User: A tyrosine near the end of a helix, flanked by glycines and glutamates, marks this site on an archaeal ubiquitin-like domain-containing protein.

The target is: MPFRVKVRNAESGSTVDMELEQENTVEEIIEGAAGYWEKDAGAYVIRRGKKLLRGQQTVSEAGIQNNDELELIPDPEGGFSGPPY

The starting nanobody is: QVQLQESGGGLVQPGGSLRLSCAASGFTLNDYYLYWVRQAPEKGLEWVSTIDPEKGIKYYKDSVKGRFTVSRDNAKNTLYLQMNSLKPEDAAQYYCARGLGPFGNFDYRGQGTQVTVSS

Co-folded model of the target and the binder:
């Protein structure tokens, strides 16, 4: 069943509204929102409250609900490009 | 050849509704990003809504959230924009468009249909 979320670009404060199906994945949300702001999806994750979401889990599995406000934020782990050591 | 033809515009009072149609020929809707954009007098093109062909995710400009619904009917090869609770700032020439990649890079667009909102 379709439902809607608002995705905020944490860097600019700009938002986009997305209509999702339960089977859509967190990765798909990241790709869509990053594409809207012309950003590299691989550099970003979704934050829902205090929880960071990424990967192939569905919106249902991630606990995303209708009217949630999500944030597209730079991935804390994706900010470095080399091996740690 | 690729063709997009919009229809359904007209004059409506504030708070009214219109359904825009975009008949496509020469391509299959499911293969492309599909867009609604609009242009008010003396302004540039403004993005309104997009459907992602693979993921099925629909995107809306914040100012039309909850009032507009984009959809498609693959049997008729037609894209729709249901516009409810229309405001004077929604008055514009509305175009449908298709594209192959991320937002903002459409390759074909129709001739447009005029939406006028007046009290």
């Amino acid at each position: 069943m379709p439902f809607r979320v608002k995705v905020r670009n944490a860097e600019s404060g700009s938002t986009v509204d997305m209509e999702l199906e339960q089977e859509n994945t967190v990765e798909e949300i990241i790709e869509g929102a990053a594409g809207y702001w012309e950003k590299d999806a691989g550099a970003y994750v979704i934050r829902r409250g205090k929880k960071l979401l990424r990967g192939q889990q569905t919106v249902s599995e991630a606990g995303i609900q209708n009217n949630d406000e999500l944030e597209l934020i730079p991935d804390p782990e994706g900010g470095f490009s080399g091996p740690p050591y | 050849q690729v063709q997009l033809q919009e229809s359904g515009g007209g004059l409506v009072q504030p708070g009214g509704s219109l359904r825009l149609s975009c008949a496509a020929s020469g391509f299959t809707l499911n293969d492309y990003y599909l867009y609604w954009v609009r242009q008010a007098p003396e302004k540039g093109l403004e993005w309104v809504s997009t459907i992602d062909p693979e993921k099925g995710i629909k995107y809306y400009k914040d100012s039309v959230k909850g009032r507009f619904t984009v959809s498609r009917d693959n049997a008729k090869n037609t894209l729709y924009l249901q516009m409810n609770s229309l405001k004077p700032e929604d008055a514009a020439q509305y175009y449908c468009a298709r594209g192959l990649g991320p937002f903002g890079n459409f390759d074909y667009r129709g001739q447009g249909t005029q939406v006028t909102v007046s009290s």

Numbering each chain sequentially, how do they meet?

Expert: All structures and binding effects here are computed estimates, untested by experiment. The nanobody's Lys58 and Tyr60 pair backbone to backbone with Glu19 and Asp17 on a target strand. CDR2 side chains reach across to the helix, while framework Trp47 and CDR3 Phe103 rest against that tyrosine, target Tyr36. Each round is compared with the reference, the best design so far.

User: If we make I57Q, P102E and F103I, do we lose affinity?

Expert: Yes, predicted affinity falls sharply. Binder Ile57 lies against target Met18, Leu20, Asn24 and Glu28, Pro102 grazes target Gly35, and Phe103 covers Gly35 and Tyr36. The variant cannot be placed reliably. Lost nonpolar packing or an added acid near an acidic helix could be responsible.

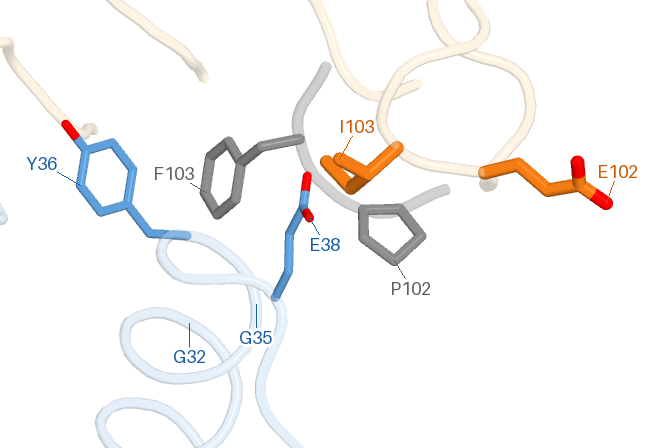
F103I and P102E are overlaid on the reference pose, old side chains gray and new orange, with target Gly32, Gly35, Tyr36 and Glu38 blue. In every panel, a dashed line is a polar contact in that particular model; the text follows the consensus of the predictions, so the two can differ.

User: Would the K58R, F103L variant outcompete the reference for the target?

Expert: No, it is predicted to lose. Binder Lys58 forms a salt bridge with target Glu19, and Phe103 sits on the helix. The mutations preserve charge and hydrophobicity, so shape may matter, but the new contacts are uncertain and neither can be blamed alone.

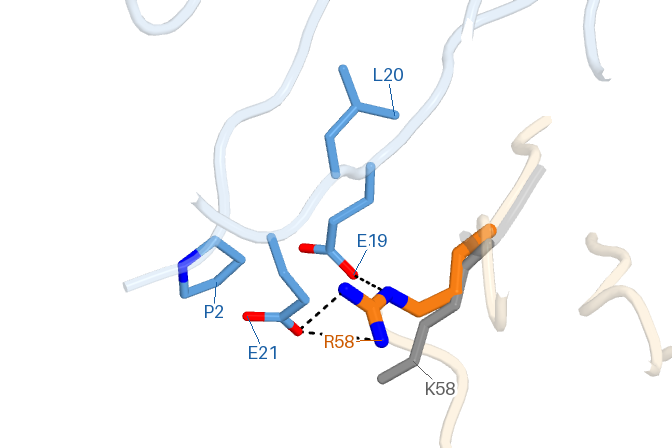
K58R is shown with target Glu19, Leu20 and Glu21.

User: Tell me whether K55N with I57N leaves binding better or worse.

Expert: Much worse, by prediction, with no dependable binding position. In CDR2, Lys55 forms a salt bridge with target Glu31, and Ile57 covers target Met18 and Leu20. Short, polar asparagines probably replace neither the charge nor the greasy surface.

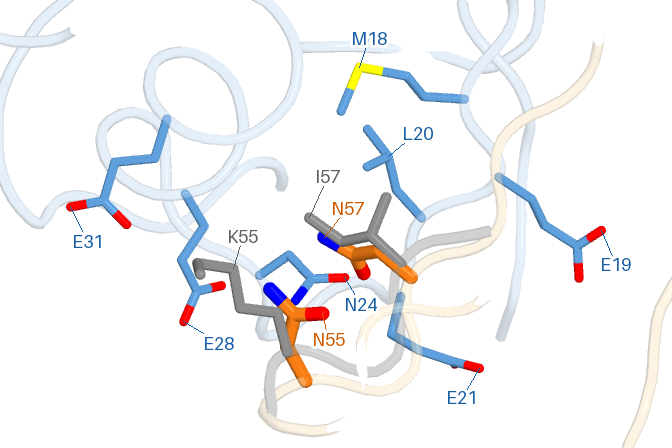
I57N and K55N are overlaid on the reference pose beside target Met18, Leu20, Glu28 and Glu31.

User: Does binding get worse or better with K55A alone?

Expert: Far worse, the models suggest. Binder Lys55 lies along target Glu28 and Glu31, with a backbone hydrogen bond to Asn24. The alanine variant finds no clear fit, suggesting that this acidic stretch favors a long, positive side chain.

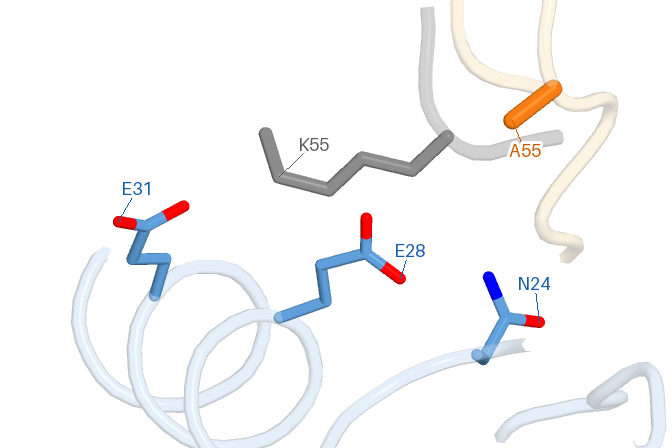
K55A is overlaid on the reference pose near target Asn24, Glu28 and Glu31.

User: Does the I57R variant bind less well than the reference?

Expert: Yes, far less well in the prediction, and its placement is unresolved. Although target Glu28 is nearby, binder Ile57 also touches the target's nonpolar Met18 and Leu20, which probably accommodate a long, charged arginine poorly.

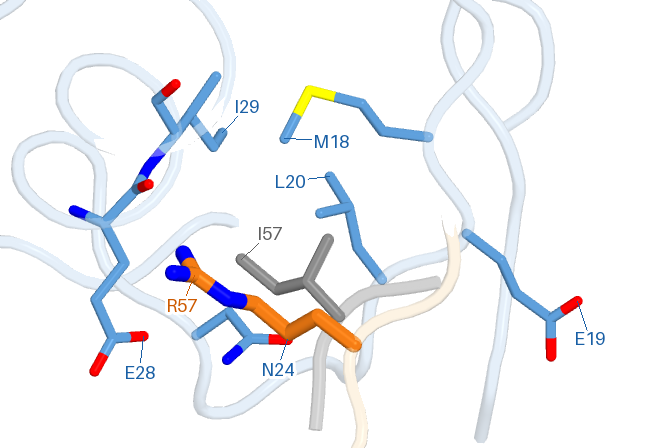
I57R is overlaid on the reference pose among target Met18, Leu20, Asn24 and Glu28.

User: If we make E54K, K55G and G101T, do we lose affinity?

Expert: Yes, computed affinity drops steeply, and no reliable complex emerges. Binder Glu54 and Gly101 have no steady target contact, whereas Lys55 pairs with target Glu31. Losing that side chain would fit the K55A result, and a lysine next door apparently cannot rescue this combination.

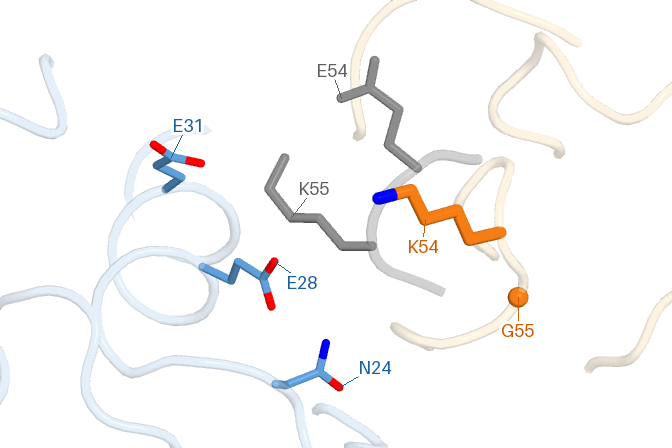
K55G and E54K are overlaid on the reference pose near target Asn24, Glu28 and Glu31.

User: Would Y59H outcompete the reference?

Expert: No, it is expected to lose badly. Tyr59 in CDR2 spans Val16 and Met18 on the target's strand and Gly32 on its helix. Histidine's contacts are uncertain, but its smaller, more polar ring may cover this nonpolar patch poorly.

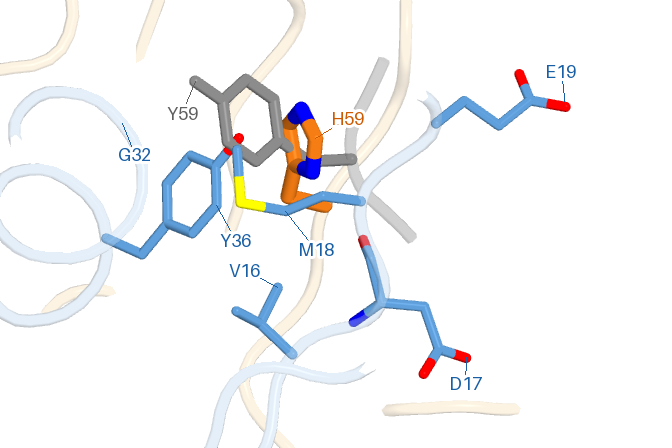
Y59H is shown with target Val16, Met18, Gly32 and Tyr36.

User: Tell me whether K58Y leaves binding better or worse.

Expert: Much worse, as modeled, with no convincing arrangement. Binder Lys58 holds target Glu19 through both backbone and side chain. Tyrosine could in principle keep the backbone bond, but cannot form the salt bridge, and its ring may fit awkwardly.

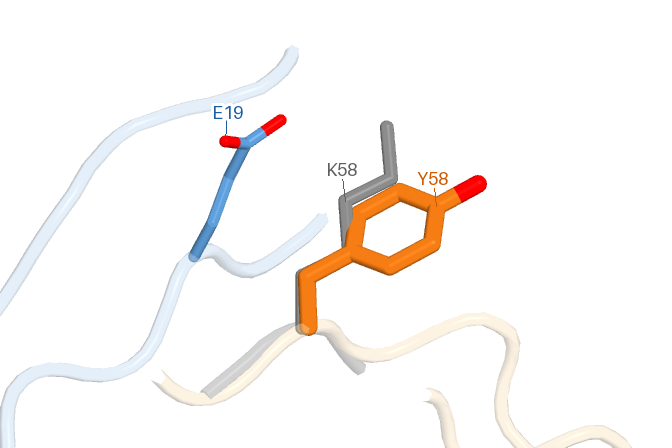
K58Y is overlaid on the reference pose beside target Glu19.

User: Does binding get worse or better with K55L and I57L?

Expert: Far worse is the prediction, and the new contacts are unresolved. Leucine at binder position 55 removes the charge facing target Glu31, while at 57 it changes the branching over target Met18 and Leu20. The lost lysine might suffice, so whether Leu57 is tolerated stays open.

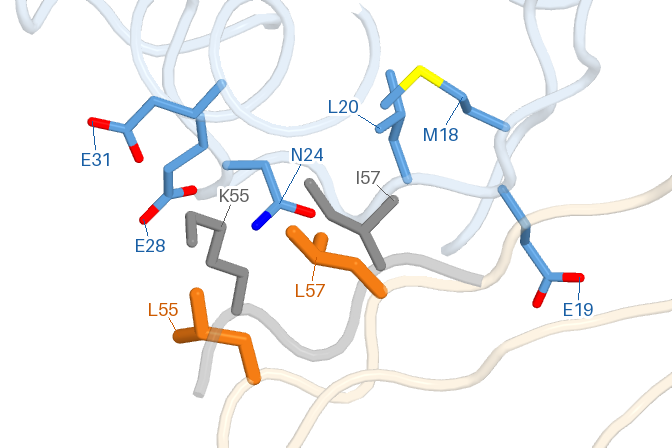
I57L and K55L are overlaid on the reference pose by target Met18, Leu20, Glu28 and Glu31.

User: Does the K58N, Y59W variant bind less well?

Expert: Yes, modeled binding is much weaker, without a trustworthy placement. Asparagine gives up the salt bridge to target Glu19, and tryptophan may crowd the space over target Val16, Met18 and Gly32. Either could matter. The starting design remains the reference.

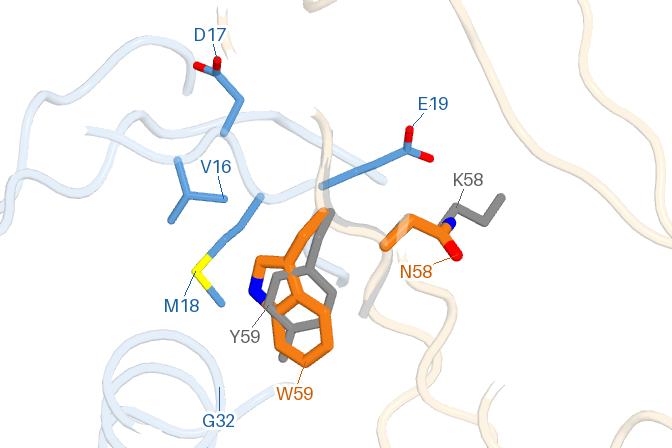
Y59W and K58N are overlaid on the reference pose by target Val16, Met18, Glu19 and Gly32.

User: If we make F103N, do we lose affinity?

Expert: No, we are predicted to gain it, and this becomes the reference. Binder Phe103 rests on target Gly35 and Tyr36; asparagine keeps the Tyr36 contact and adds a hydrogen bond to target Glu38. Binder Pro102 also settles against Tyr36. These gains seem to outweigh binder Lys55 losing its packing on target Glu31, and binder Tyr60 its hydrogen bond to target Glu19.

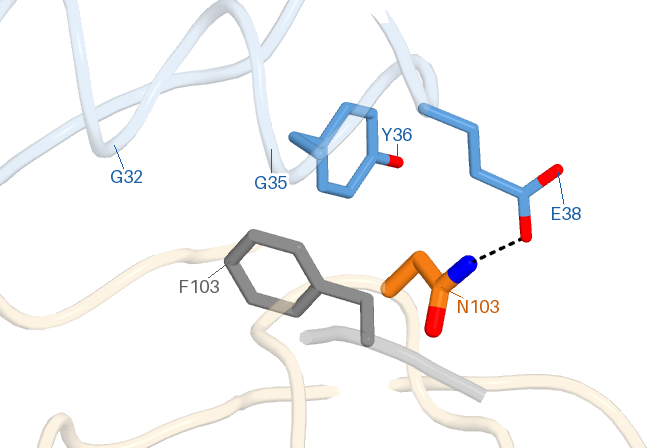
F103N is shown with target Gly35, Tyr36 and Glu38.

User: Would adding G101I and P102W outcompete this reference?

Expert: Yes, the models suggest so, and both carry forward. Like the proline, binder Trp102 touches target Gly35 and Tyr36, but it also covers Gly32 and hydrogen-bonds to its backbone. Glycines leave a helix surface open, which may suit a flat ring. Binder position 101 makes no steady contact either way. Binder Tyr60 regains its bond to target Glu19, while Asn103 loses its bond to target Glu38. Neither mutation is tested alone.

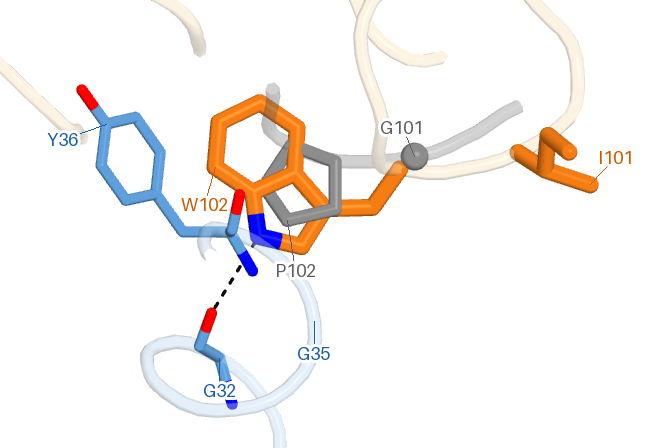
P102W and G101I are shown with target Gly32, Gly35 and Tyr36.

User: Tell me whether L34M, G56K and W102P leave binding better or worse.

Expert: Better, by prediction, so all three are kept. Binder Gly56 only brushes target Glu19 and Glu21, whereas lysine lies against Glu21, a plausible charge match. Restored Pro102 touches target Gly32, Gly35 and Tyr36 without tryptophan's hydrogen bond. Target Glu38 gains packing from binder Ile101 and recovers its bond with Asn103, though binder Tyr60 loses its bond to target Glu19. Position 34 in CDR1 has no steady contact, so contacts cannot explain any part it plays.

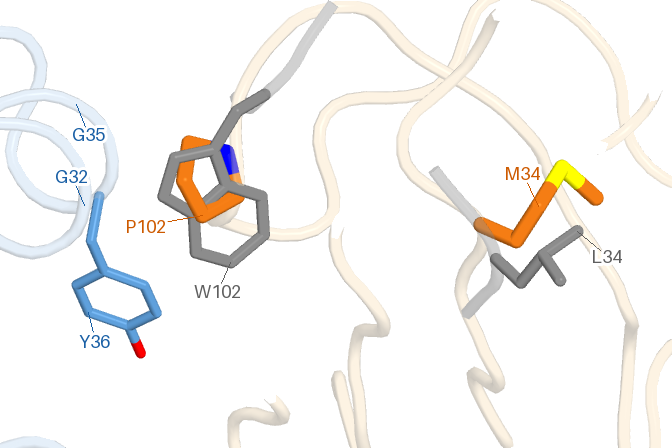
W102P and L34M are shown with target Gly32, Gly35 and Tyr36.

User: Does binding get worse or better with K58R, I101T and N103D?

Expert: Far worse, as computed. Binder Arg58 keeps the backbone pairing and forms salt bridges with target Glu19 and Glu21, and binder Tyr60 bonds to Glu19 again. In CDR3, however, Thr101 loses isoleucine's contact with target Glu38 and only skims Gly35. Binder Asp103 still touches target Tyr36, but loses asparagine's hydrogen bonds to its backbone and to Glu38, and brings a negative charge near that glutamate. The CDR3 losses plausibly outweigh the gains.

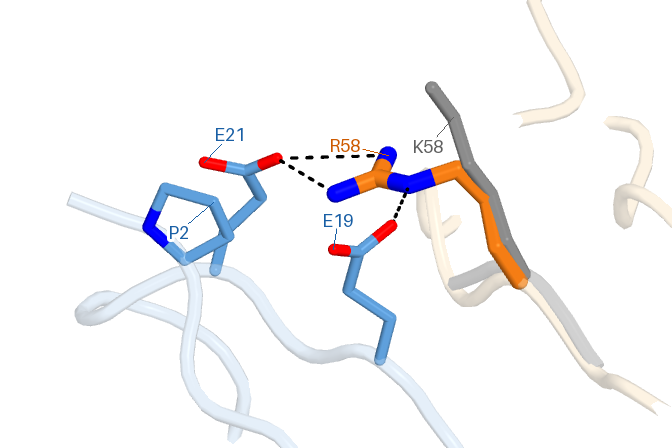
K58R is shown with target Pro2, Glu19 and Glu21.

User: Does the N30S, K55R variant bind less well?

Expert: No, it is predicted to bind better and becomes the reference. Going in, binder Lys55 only rests against target Glu28. Arginine keeps that contact and restores the salt bridge to target Glu31 and the backbone hydrogen bond to Asn24, perhaps helped by its longer reach. Position 30 in CDR1 makes no steady contact before or after, though its contribution cannot be excluded.

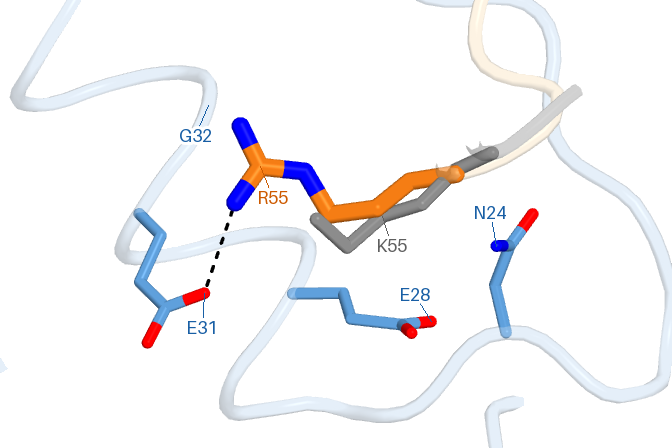
K55R is shown with target Asn24, Glu28 and Glu31.

User: If we make N103E, do we lose affinity?

Expert: Yes, expected affinity falls sharply, leaving no reliable fit. Binder Asn103 hydrogen-bonds to target Glu38 and the Tyr36 backbone. A charged glutamate side chain cannot donate such bonds and probably repels Glu38, echoing the variant containing N103D.

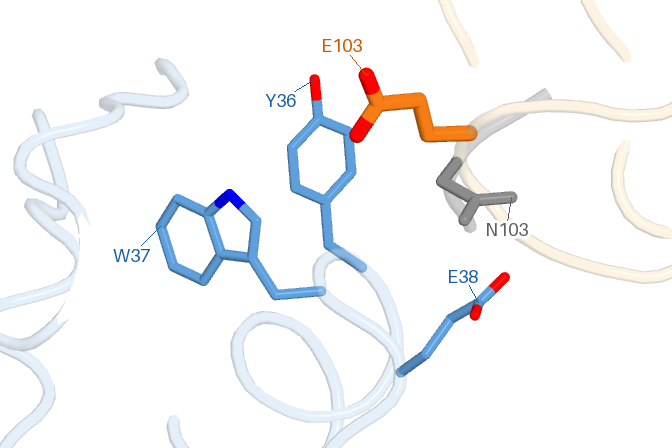
N103E is shown with target Tyr36, Trp37 and Glu38.

User: Which design is best overall, and what does this target want?

Expert: The best carries N30S, L34M, K55R, G56K, G101I and F103N. It has a confidently modeled interface and is predicted to bind far better than the start.

Its sequence is: QVQLQESGGGLVQPGGSLRLSCAASGFTLSDYYMYWVRQAPEKGLEWVSTIDPERKIKYYKDSVKGRFTVSRDNAKNTLYLQMNSLKPEDAAQYYCARGLIPNGNFDYRGQGTQVTVSS

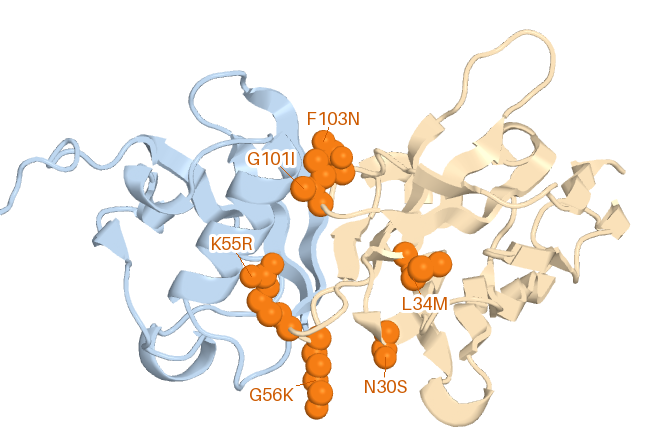
The final complex shows the target pale blue and the binder pale orange, with side chains that differ from the start as orange spheres.

The predictions favor a binder whose positions 58 and 60 pair with the target's strand, with nonpolar Ile57 over target Met18 and Leu20 and aromatic Tyr59 over target Val16, Met18 and Gly32. Around that core they favor long, positive side chains: Arg55 toward target Glu28 and Glu31, Lys58 toward Glu19, and possibly Lys56 toward Glu21.

At the helix end, they favor binder Trp47 and Pro102 against target Tyr36, and a neutral hydrogen-bond donor, Asn103, joining Ile101 at target Glu38. They argue against an acid at binder position 103, losing the positive charge at 55 or 58, polar or charged residues at 57, and histidine at 59.